Nanobody design against a toxin from Alphaproteobacteria

Target sequence: MRRLDFARAALADLDAIYRHSLTEFGEAQADHYAGMIDAAFQLLAEFPEAGVLVPDRVDGLRRRNVGAHAILYQALTNRVRIVRLLHQRMDPNRHL

Starting nanobody, numbered sequentially along the chain: QVQLQESGGGLVQAGGSLRLSCAASGGVSSIRKMAWFRQAPGKAREFAAGISLKTGSTDYEDSVKGRFTISRDNAKNTMYLQMNSLKPEDTAVYYCAASVDVINVITSSSDNYDYWGKGTQVTVSS

Structure prediction before any mutation:
Amino acid sequence: MRRLDFARAALADLDAIYRHSLTEFGEAQADHYAGMIDAAFQLLAEFPEAGVLVPDRVDGLRRRNVGAHAILYQALTNRVRIVRLLHQRMDPNRHL
Amino acid sequence: QVQLQESGGGLVQAGGSLRLSCAASGGVSSIRKMAWFRQAPGKAREFAAGISLKTGSTDYEDSVKGRFTISRDNAKNTMYLQMNSLKPEDTAVYYCAASVDVINVITSSSDNYDYWGKGTQVTVSS
């Protein structure tokens, strides 16, 4: 199992997702969705190649969907680096 | 405003034990995870152990697994690091860190933590 590491942009994405969920659906639903995302991070720590490679890149960026969002990450030698969380309709190459 | 205060550092012979404490005060209800980092002379500050306050999950840097145990007393808002079988390589300043990010997953990068104590020195003599 590899250690997780978060880019600052990914932390900002997570905060925005939680705040939006809190405003729209309340604390219980926001916490549930955050829990789904946490479980997806644990899956990637155990299975770093579970996400698909993002096309047209040389940096090994991968994508794994969770709920309405995509986790963009890199499977590095000793860790999984979470780069961004984007809404599924967003083009990763425009938002990285 | 979360404030963190470490205690329990000191001088100990190799093979000995210490227990570090980190008392949290201020907006403690917002804390999602806590960790111990350590900084040996001339080295970068490095993750040692972490705990998720919501799930109770723990994680450890490989060199301390089986020797260190992180725990939390929720009633006292205090995190502990039980350090057994200490080695000279464990000599460092130990820092308590806390994160209010919404993610409960333990992270190893120091820039993923929002609040820091001032540190407590641990010195392990051979």
């Amino acid at each position: 199992m590899r250690r997780l590491d978060f880019a600052r942009a990914a932390l900002a994405d997570l905060d925005a997702i939680y705040r939006h969920s809190l405003t729209e659906f309340g604390e219980a639903q926001a916490d549930h969705y955050a829990g789904m995302i946490d479980a997806a991070f644990q899956l990637l720590a155990e299975f770093p190649e579970a996400g698909v490679l993002v096309p047209d890149r040389v940096d090994g960026l991968r994508r794994r969907n969770v709920g309405a969002h995509a986790i963009l990450y890199q499977a590095l030698t000793n860790r999984v680096r979470i780069v961004r969380l984007l809404h599924q309709r967003m083009d990763p190459n425009r938002h990285l | 405003q979360v404030q963190l205060q470490e205690s329990g550092g000191g001088l100990v012979q190799a093979g000995g034990s210490l227990r570090l404490s980190c008392a949290a005060s201020g907006g403690v209800s917002s804390i999602r995870k806590m960790a111990w980092f350590r900084q040996a002379p001339g080295k970068a500050r490095e993750f040692a152990a972490g705990i998720s306050l919501k799930t109770g999950s723990t994680d450890y840097e490989d060199s301390v697994k089986g020797r260190f145990t992180i725990s939390r007393d929720n009633a006292k808002n205090t995190m502990y690091l039980q350090m057994n079988s200490l080695k000279p390589e464990d000599t460092a300043v130990y820092y308590c860190a806390a994160s209010v990010d919404v993610i409960n997953v333990i992270t190893s990068s120091s820039d993923n933590y929002d609040y820091w104590g001032k540190g407590t020195q641990v010195t392990v003599s051979s």

All structures and binding changes described here were computed by a prediction model, and none was measured in the lab.

Mutant 1. Swapping aspartate 101 to phenylalanine, in the nanobody's CDR3 loop, was predicted to boost binding. Asp101 had rested against the target's Leu11, whereas the ring reached Arg8, Leu11 and Asp15 along the same helix. A broad, uncharged side chain probably suited the leucine better than a carboxylate did, and it also removed a negative charge from the vicinity of Asp15. Elsewhere, the nanobody's Glu61 gained a salt bridge to the target's Arg3, and the backbone of its Val102 gained a hydrogen bond to Asp15. This mutant became the best design so far.

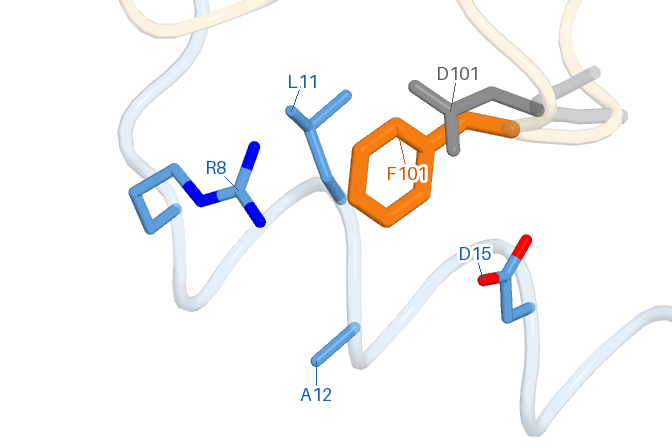
Aspartate 101 to phenylalanine, with the old side chain in gray, the new one in orange, and target residues Arg8, Leu11, Ala12 and Asp15 in blue. The close-ups each come from a single predicted structure, whose polar contacts are dashed; the description keeps to bonds found in a majority of the models.

Mutant 2. Three CDR3 swaps, phenylalanine 101 to isoleucine, threonine 107 to histidine and aspartate 111 to valine, were together predicted to be deleterious. In the best design so far, Phe101 covered the target's Arg8, Leu11 and Asp15, and Thr107 lay against its Phe6. Asp111 made a backbone hydrogen bond to the target's Arg8 while sitting near the like-charged Asp5. The model could not place the mutant reliably, so there were no new contacts to compare and no single swap could be blamed. All three were dropped.

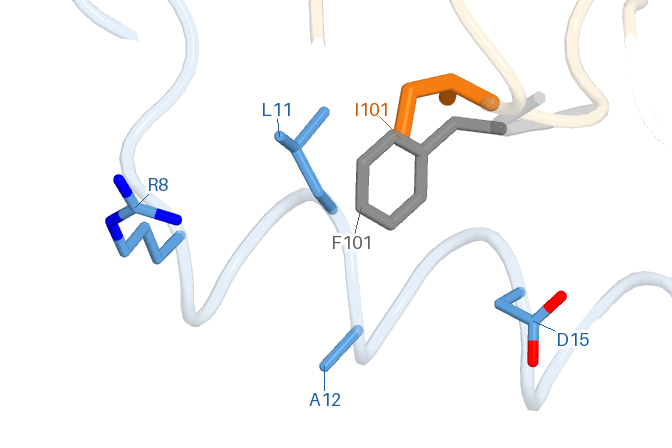
Phenylalanine 101 to isoleucine, beside target residues Arg8, Leu11, Ala12 and Asp15.

Mutant 3. With aspartate 59 to asparagine in CDR2, plus valine 102 to tyrosine and threonine 107 to leucine in CDR3, the nanobody was predicted to bind far worse. Asp59 had only grazed the target's Arg3. Val102 had leaned on the target's Leu14 and Tyr18 and bonded to Asp15 through its backbone, while Thr107 had touched Phe6. The swaps removed a charge and enlarged two side chains at the interface, but without a trustworthy modelled complex their effects could not be separated. The set was discarded.

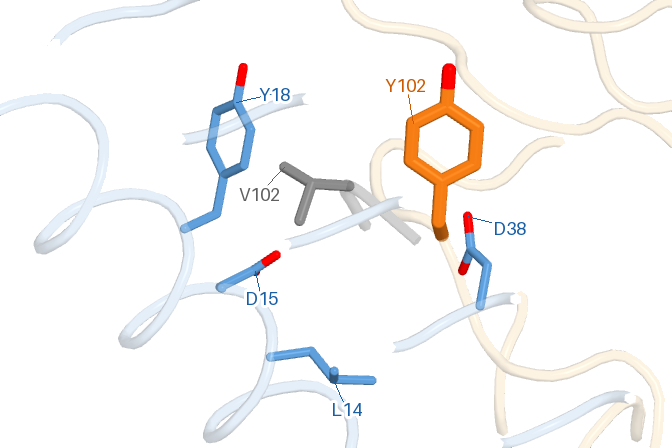
Valine 102 to tyrosine, laid onto the earlier design's pose, with target residues Leu14, Asp15, Tyr18 and Asp38.

Mutant 4. Changing valine 102 to glutamine, serine 108 to arginine and asparagine 112 to threonine, all in CDR3, made the nanobody less likely to bind, by the model. Val102 had offered a nonpolar surface to the target's Leu14 and Tyr18, and Ser108 had brushed Arg3 and Leu4. Asn112 had hydrogen-bonded to the backbone of the target's Phe6 and rested on Phe6 and Leu11. An arginine near Arg3 might have been repelled, and threonine might have been too short to replace the asparagine. The mutant's position on the target was uncertain, so these remained guesses, and the swaps were not kept.

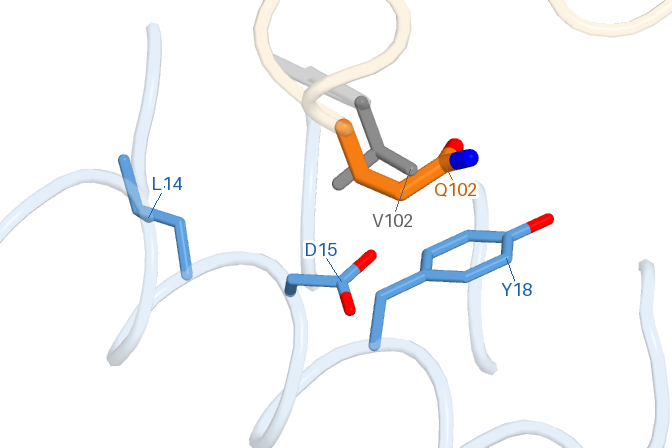
Valine 102 to glutamine, near target residues Leu14, Asp15 and Tyr18.

Mutant 5. The CDR3 pair of valine 102 to glycine and asparagine 104 to tyrosine was predicted to diminish binding. Glycine removed the side chain that had met the target's Leu14 and Tyr18, and may have loosened the loop. Tyrosine put a large ring where Asn104 had made only glancing contact with the target's Asp38. Either could have mattered, and no dependable binding mode emerged to tell them apart. Mutant 1 remained the best design so far.

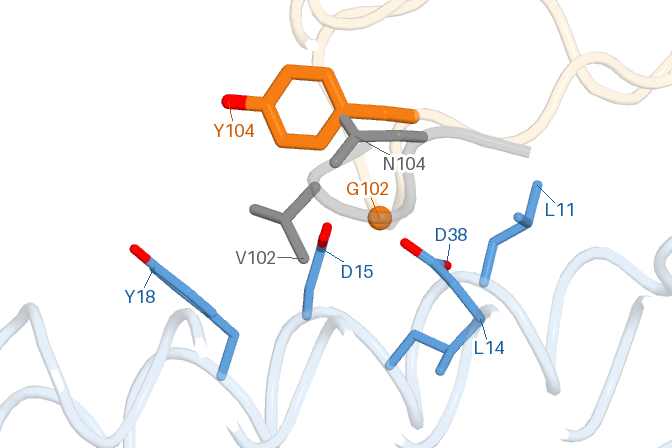
Valine 102 to glycine and asparagine 104 to tyrosine, laid onto the earlier design's pose, with target residues Leu11, Leu14, Asp15, Tyr18 and Asp38.

Mutant 6. Aspartate 59 to glutamate, in CDR2, was predicted to be neutral. Asp59 had been just within reach of the target's Arg3, and the longer Glu59 kept the charge but found no lasting partner. The contact given up was marginal in this design, which probably explained why so little changed. Asp59 was retained.

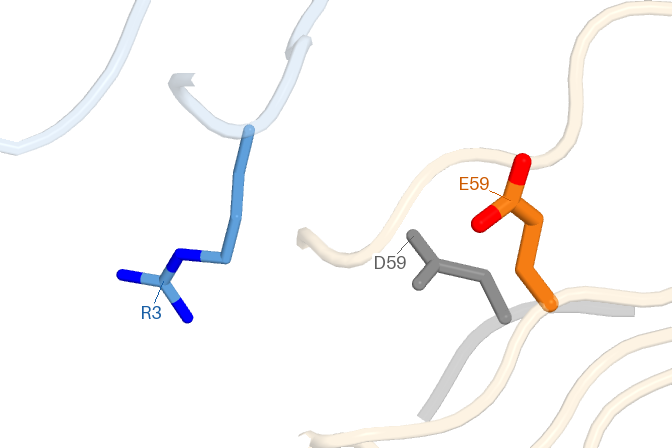
Aspartate 59 to glutamate, with the target's Arg3.

Mutant 7. On its own, valine 102 to tyrosine was predicted to be tolerated, with no clear gain or loss. Tyr102 kept the backbone hydrogen bond to the target's Asp15 and lay against Asp15, Tyr18 and Arg19, giving up valine's contact with Leu14. The salt bridge from the nanobody's Glu61 to Arg3 also disappeared. The ring seemed to trade one patch of the helix for another, and it was not adopted. The result suggested that the large drop in mutant 3 came from the swaps at 59 or 107, or from the combination.

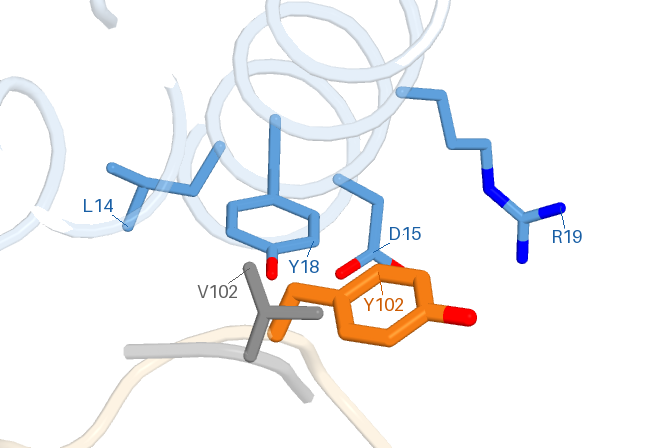
Valine 102 to tyrosine, among target residues Leu14, Asp15, Tyr18 and Arg19.

Mutant 8. The CDR3 swap of aspartate 111 to glycine left predicted binding about the same. It removed a negative charge near the target's Asp5 and preserved the hydrogen bond to Arg8, which used the nanobody's backbone and needed no side chain. Meanwhile the nanobody's Phe101 slipped off Asp15. Any relief from repulsion was apparently small or offset, and Asp111 stayed.

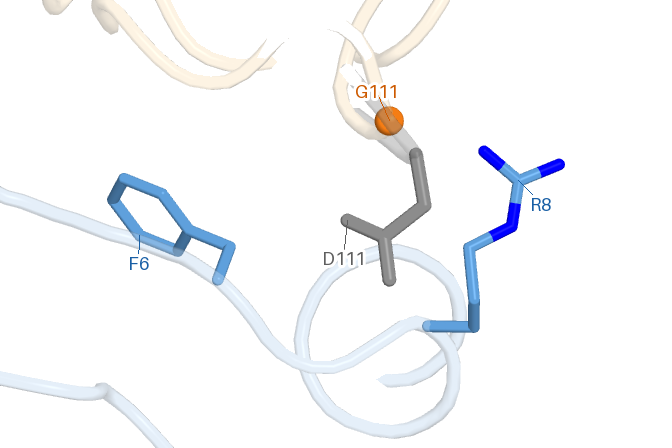
Aspartate 111 to glycine, next to target residues Phe6 and Arg8.

Mutant 9. A mutant combining serine 30 to asparagine in CDR1, serine 57 to aspartate in CDR2 and phenylalanine 101 to aspartate in CDR3 was predicted to bind worse. Neither serine had been in regular contact with the target, whereas Phe101 had spanned its Arg8, Leu11 and Asp15. The model gave no reliable arrangement for the complex. Undoing the swap from mutant 1 was the likeliest cause, although the other two could not be cleared. None was carried forward.

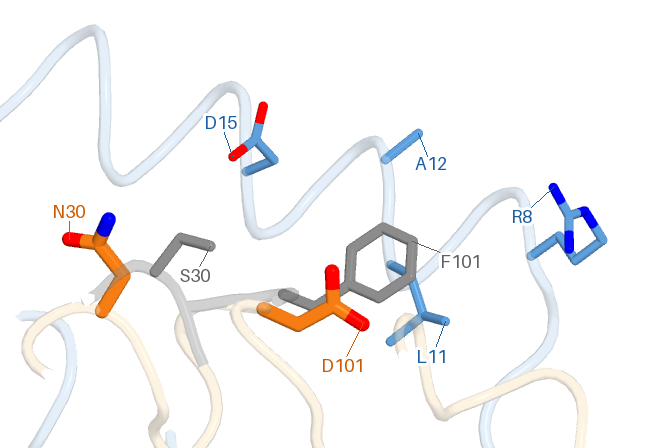
Phenylalanine 101 to aspartate and serine 30 to asparagine, with target residues Arg8, Leu11, Ala12 and Asp15.

Mutant 10. Trimming isoleucine 103 to valine, in CDR3, was predicted to be beneficial. Ile103 had touched the target's Leu14, and Val103 touched both Leu14 and the strand residue Phe6. The nanobody's Val102 also settled against Asp15 as Phe101 moved off it. Valine is branched and nonpolar like isoleucine but one carbon smaller, which may have let the loop sit more snugly between the target's helix and strand. This became the best design so far.

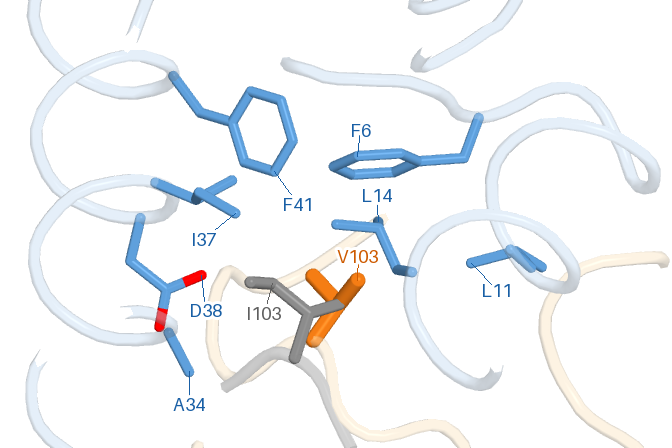
Isoleucine 103 to valine, with target residues including Phe6, Leu11, Leu14 and Phe41.

Mutant 11. Asparagine 104 to aspartate, in CDR3, was predicted to neither boost nor diminish binding. Asn104 had hydrogen-bonded to the target's Asp38. Asp104 made a backbone hydrogen bond to the same residue but brought a like charge close to it, and the nanobody's Lys54 lost a salt bridge to the target's Asp31. The contacts did not explain why these changes cost so little. The swap was set aside.

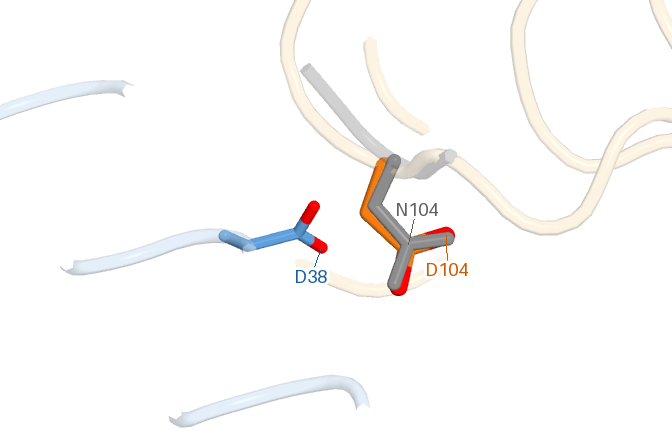
Asparagine 104 to aspartate, beside the target's Asp38.

Mutant 12. Replacing valine 105 with glutamate, in CDR3, was predicted to be severely damaging. Val105 had nestled among the target's Leu4, Asp38 and Phe41, where the strand met a helix. The mutant could not be placed with confidence, but the old contacts suggested a reason. A carboxylate there would have been partly shielded from water by nonpolar residues while facing another acid. Valine was kept.

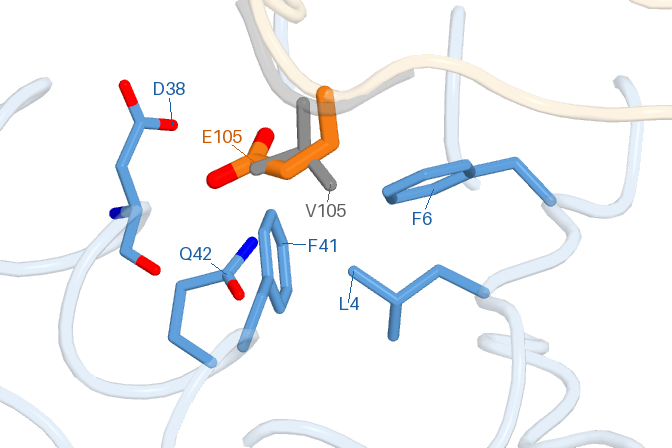
Valine 105 to glutamate, with target residues Leu4, Phe6, Asp38, Phe41 and Gln42.

Mutant 13. After the swap of phenylalanine 101 to methionine, the nanobody was less likely to bind, by the model. Phe101 had covered the target's Arg8 and Leu11, but Met101 reached only Leu11. The backbone hydrogen bond from the nanobody's Val102 to Asp15 was lost too, as was the salt bridge from its Asp114 to Arg8. Nonpolar character alone seemed insufficient, and the flat, rigid ring may also have steadied the surrounding loop. Phe101 stayed.

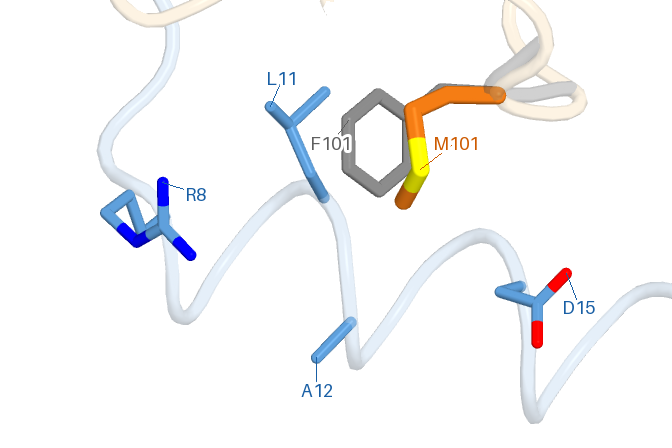
Phenylalanine 101 to methionine, against target residues Arg8, Leu11, Ala12 and Asp15.

Mutant 14. Shortening asparagine 112 to serine, in CDR3, was predicted to diminish binding. Asn112 had hydrogen-bonded to the backbone of the target's Phe6 and rested on Leu11. Ser112 lost the bond and only skimmed those residues, probably because its hydroxyl could not reach as far as the amide. The nanobody's Asp111 no longer sat near the like-charged Asp5, but that did not make up the difference. The swap was rejected.

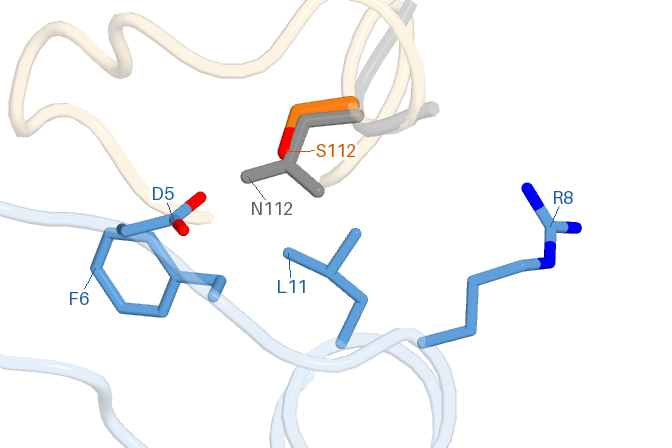
Asparagine 112 to serine, near target residues Asp5, Phe6, Arg8 and Leu11.

Mutant 15. Serine 57 to asparagine in CDR2, together with valine 105 to isoleucine in CDR3, was predicted to be advantageous. Position 57 had no persistent contact with the target before or after. Ile105 kept valine's contacts with the target's Leu4, Asp38 and Phe41 and extended to Phe6, while the nanobody's Val102 regained contact with Leu14. Fuller occupation of a largely nonpolar pocket was a plausible explanation, consistent with the glutamate result, though the isoleucine was never tested alone. Both swaps entered the best design so far.

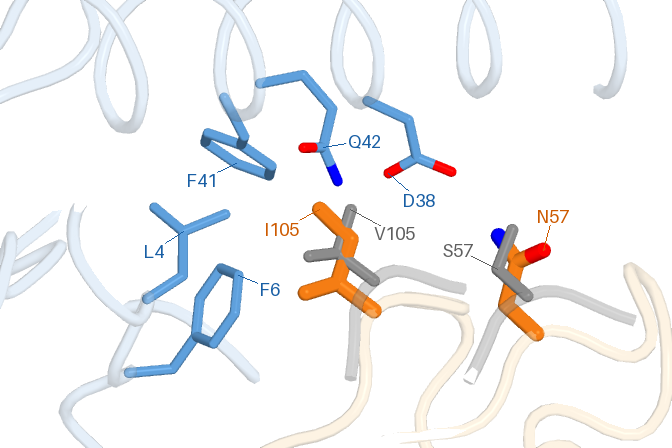
Valine 105 to isoleucine and serine 57 to asparagine, with target residues Leu4, Phe6, Asp38, Phe41 and Gln42.

Mutant 16. With valine 100 to threonine, asparagine 104 to aspartate and serine 108 to tyrosine, all in CDR3, the nanobody was predicted to bind better. Position 100 stayed clear of the target, and Asp104 replaced a faint contact with the target's Asp38 with an approach between like charges. Where Ser108 had hardly met Arg3, Tyr108 lay across Arg3 and Asp5 and made a backbone hydrogen bond to Asp5. The nanobody's Ser109 gained a backbone bond to Asp5 as well, and Ile105 reached Gln42. Against that, the nanobody's Lys54, Val102 and Val103 lost contacts with Asp31, Leu14 and Leu11, respectively. Closer pairing with the target's strand may have driven the gain, especially as Asp104 alone had been neutral in an earlier design, but the tyrosine's share was not isolated. All three swaps were carried forward.

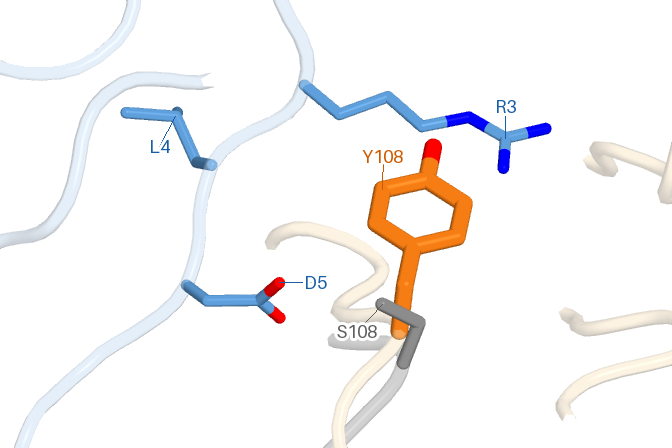
Serine 108 to tyrosine, alongside target residues Arg3, Leu4 and Asp5.

Mutant 17. Asparagine 112 to aspartate was predicted to be strongly deleterious. Asn112 had held its hydrogen bond to the backbone of the target's Phe6 and touched Phe6 and Leu11. Asp112 kept none of this and placed a negative charge near the target's Asp5. The nanobody also lost Asp59's salt bridge to Arg3, Val102's contact with Asp15 and Tyr108's backbone bond to Asp5. Aspartate has nearly the shape of asparagine but cannot donate a hydrogen bond from its charged side chain. Taken with the serine result, this pointed to a need for a neutral donor of the right length, and Asn112 was retained.

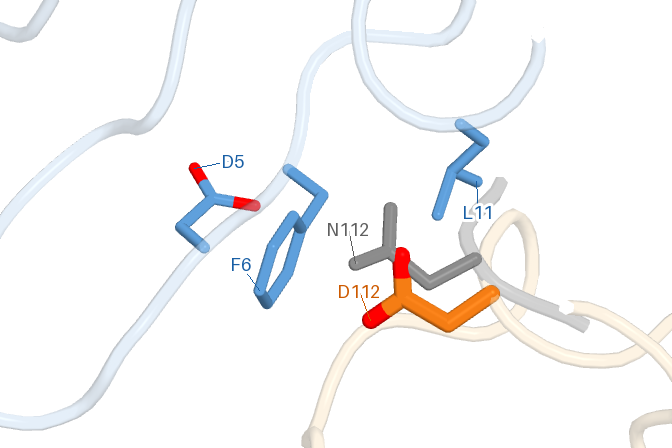
Asparagine 112 to aspartate, with target residues Asp5, Phe6 and Leu11.

Mutant 16 was the best design overall. It differed from the start by Asn57, Thr100, Phe101, Val103, Asp104, Ile105 and Tyr108, and was predicted to bind far better, with a confidently modelled interface.

Final nanobody: QVQLQESGGGLVQAGGSLRLSCAASGGVSSIRKMAWFRQAPGKAREFAAGISLKTGNTDYEDSVKGRFTISRDNAKNTMYLQMNSLKPEDTAVYYCAASTFVVDIITYSSDNYDYWGKGTQVTVSS

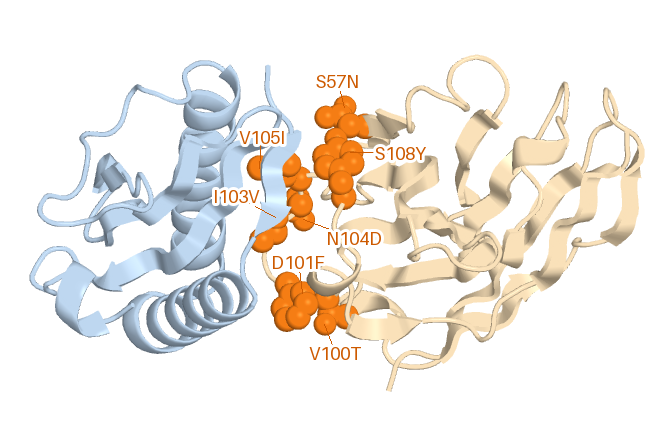
The final complex, with the target in pale blue, the nanobody in pale orange and the side chains that differ from the start as orange spheres.

The predictions favored a CDR3 that covered the nonpolar surface between the target's strand and helices. They preferred phenylalanine at nanobody position 101 over the target's Leu11, a compact valine at 103 near Phe6, and a branched nonpolar residue at 105 among Leu4, Asp38 and Phe41. Isoleucine at 105 and tyrosine at 108 both belonged to improved designs, though each arrived with other swaps.

The modelled interface also drew on polar contacts along the target's strand. The nanobody's Asn112 bonded to the backbone of Phe6, Tyr108 and Ser109 bonded to Asp5, and Asp59 and the framework residues Tyr60 and Glu61 engaged Arg3. Nanobody positions 59, 102, 104 and 111 were more forgiving, each accepting a single swap with little predicted change. The predictions argued against aspartate or methionine at 101, against shortening the asparagine at 112, and most strongly against an acidic side chain at 105 or 112.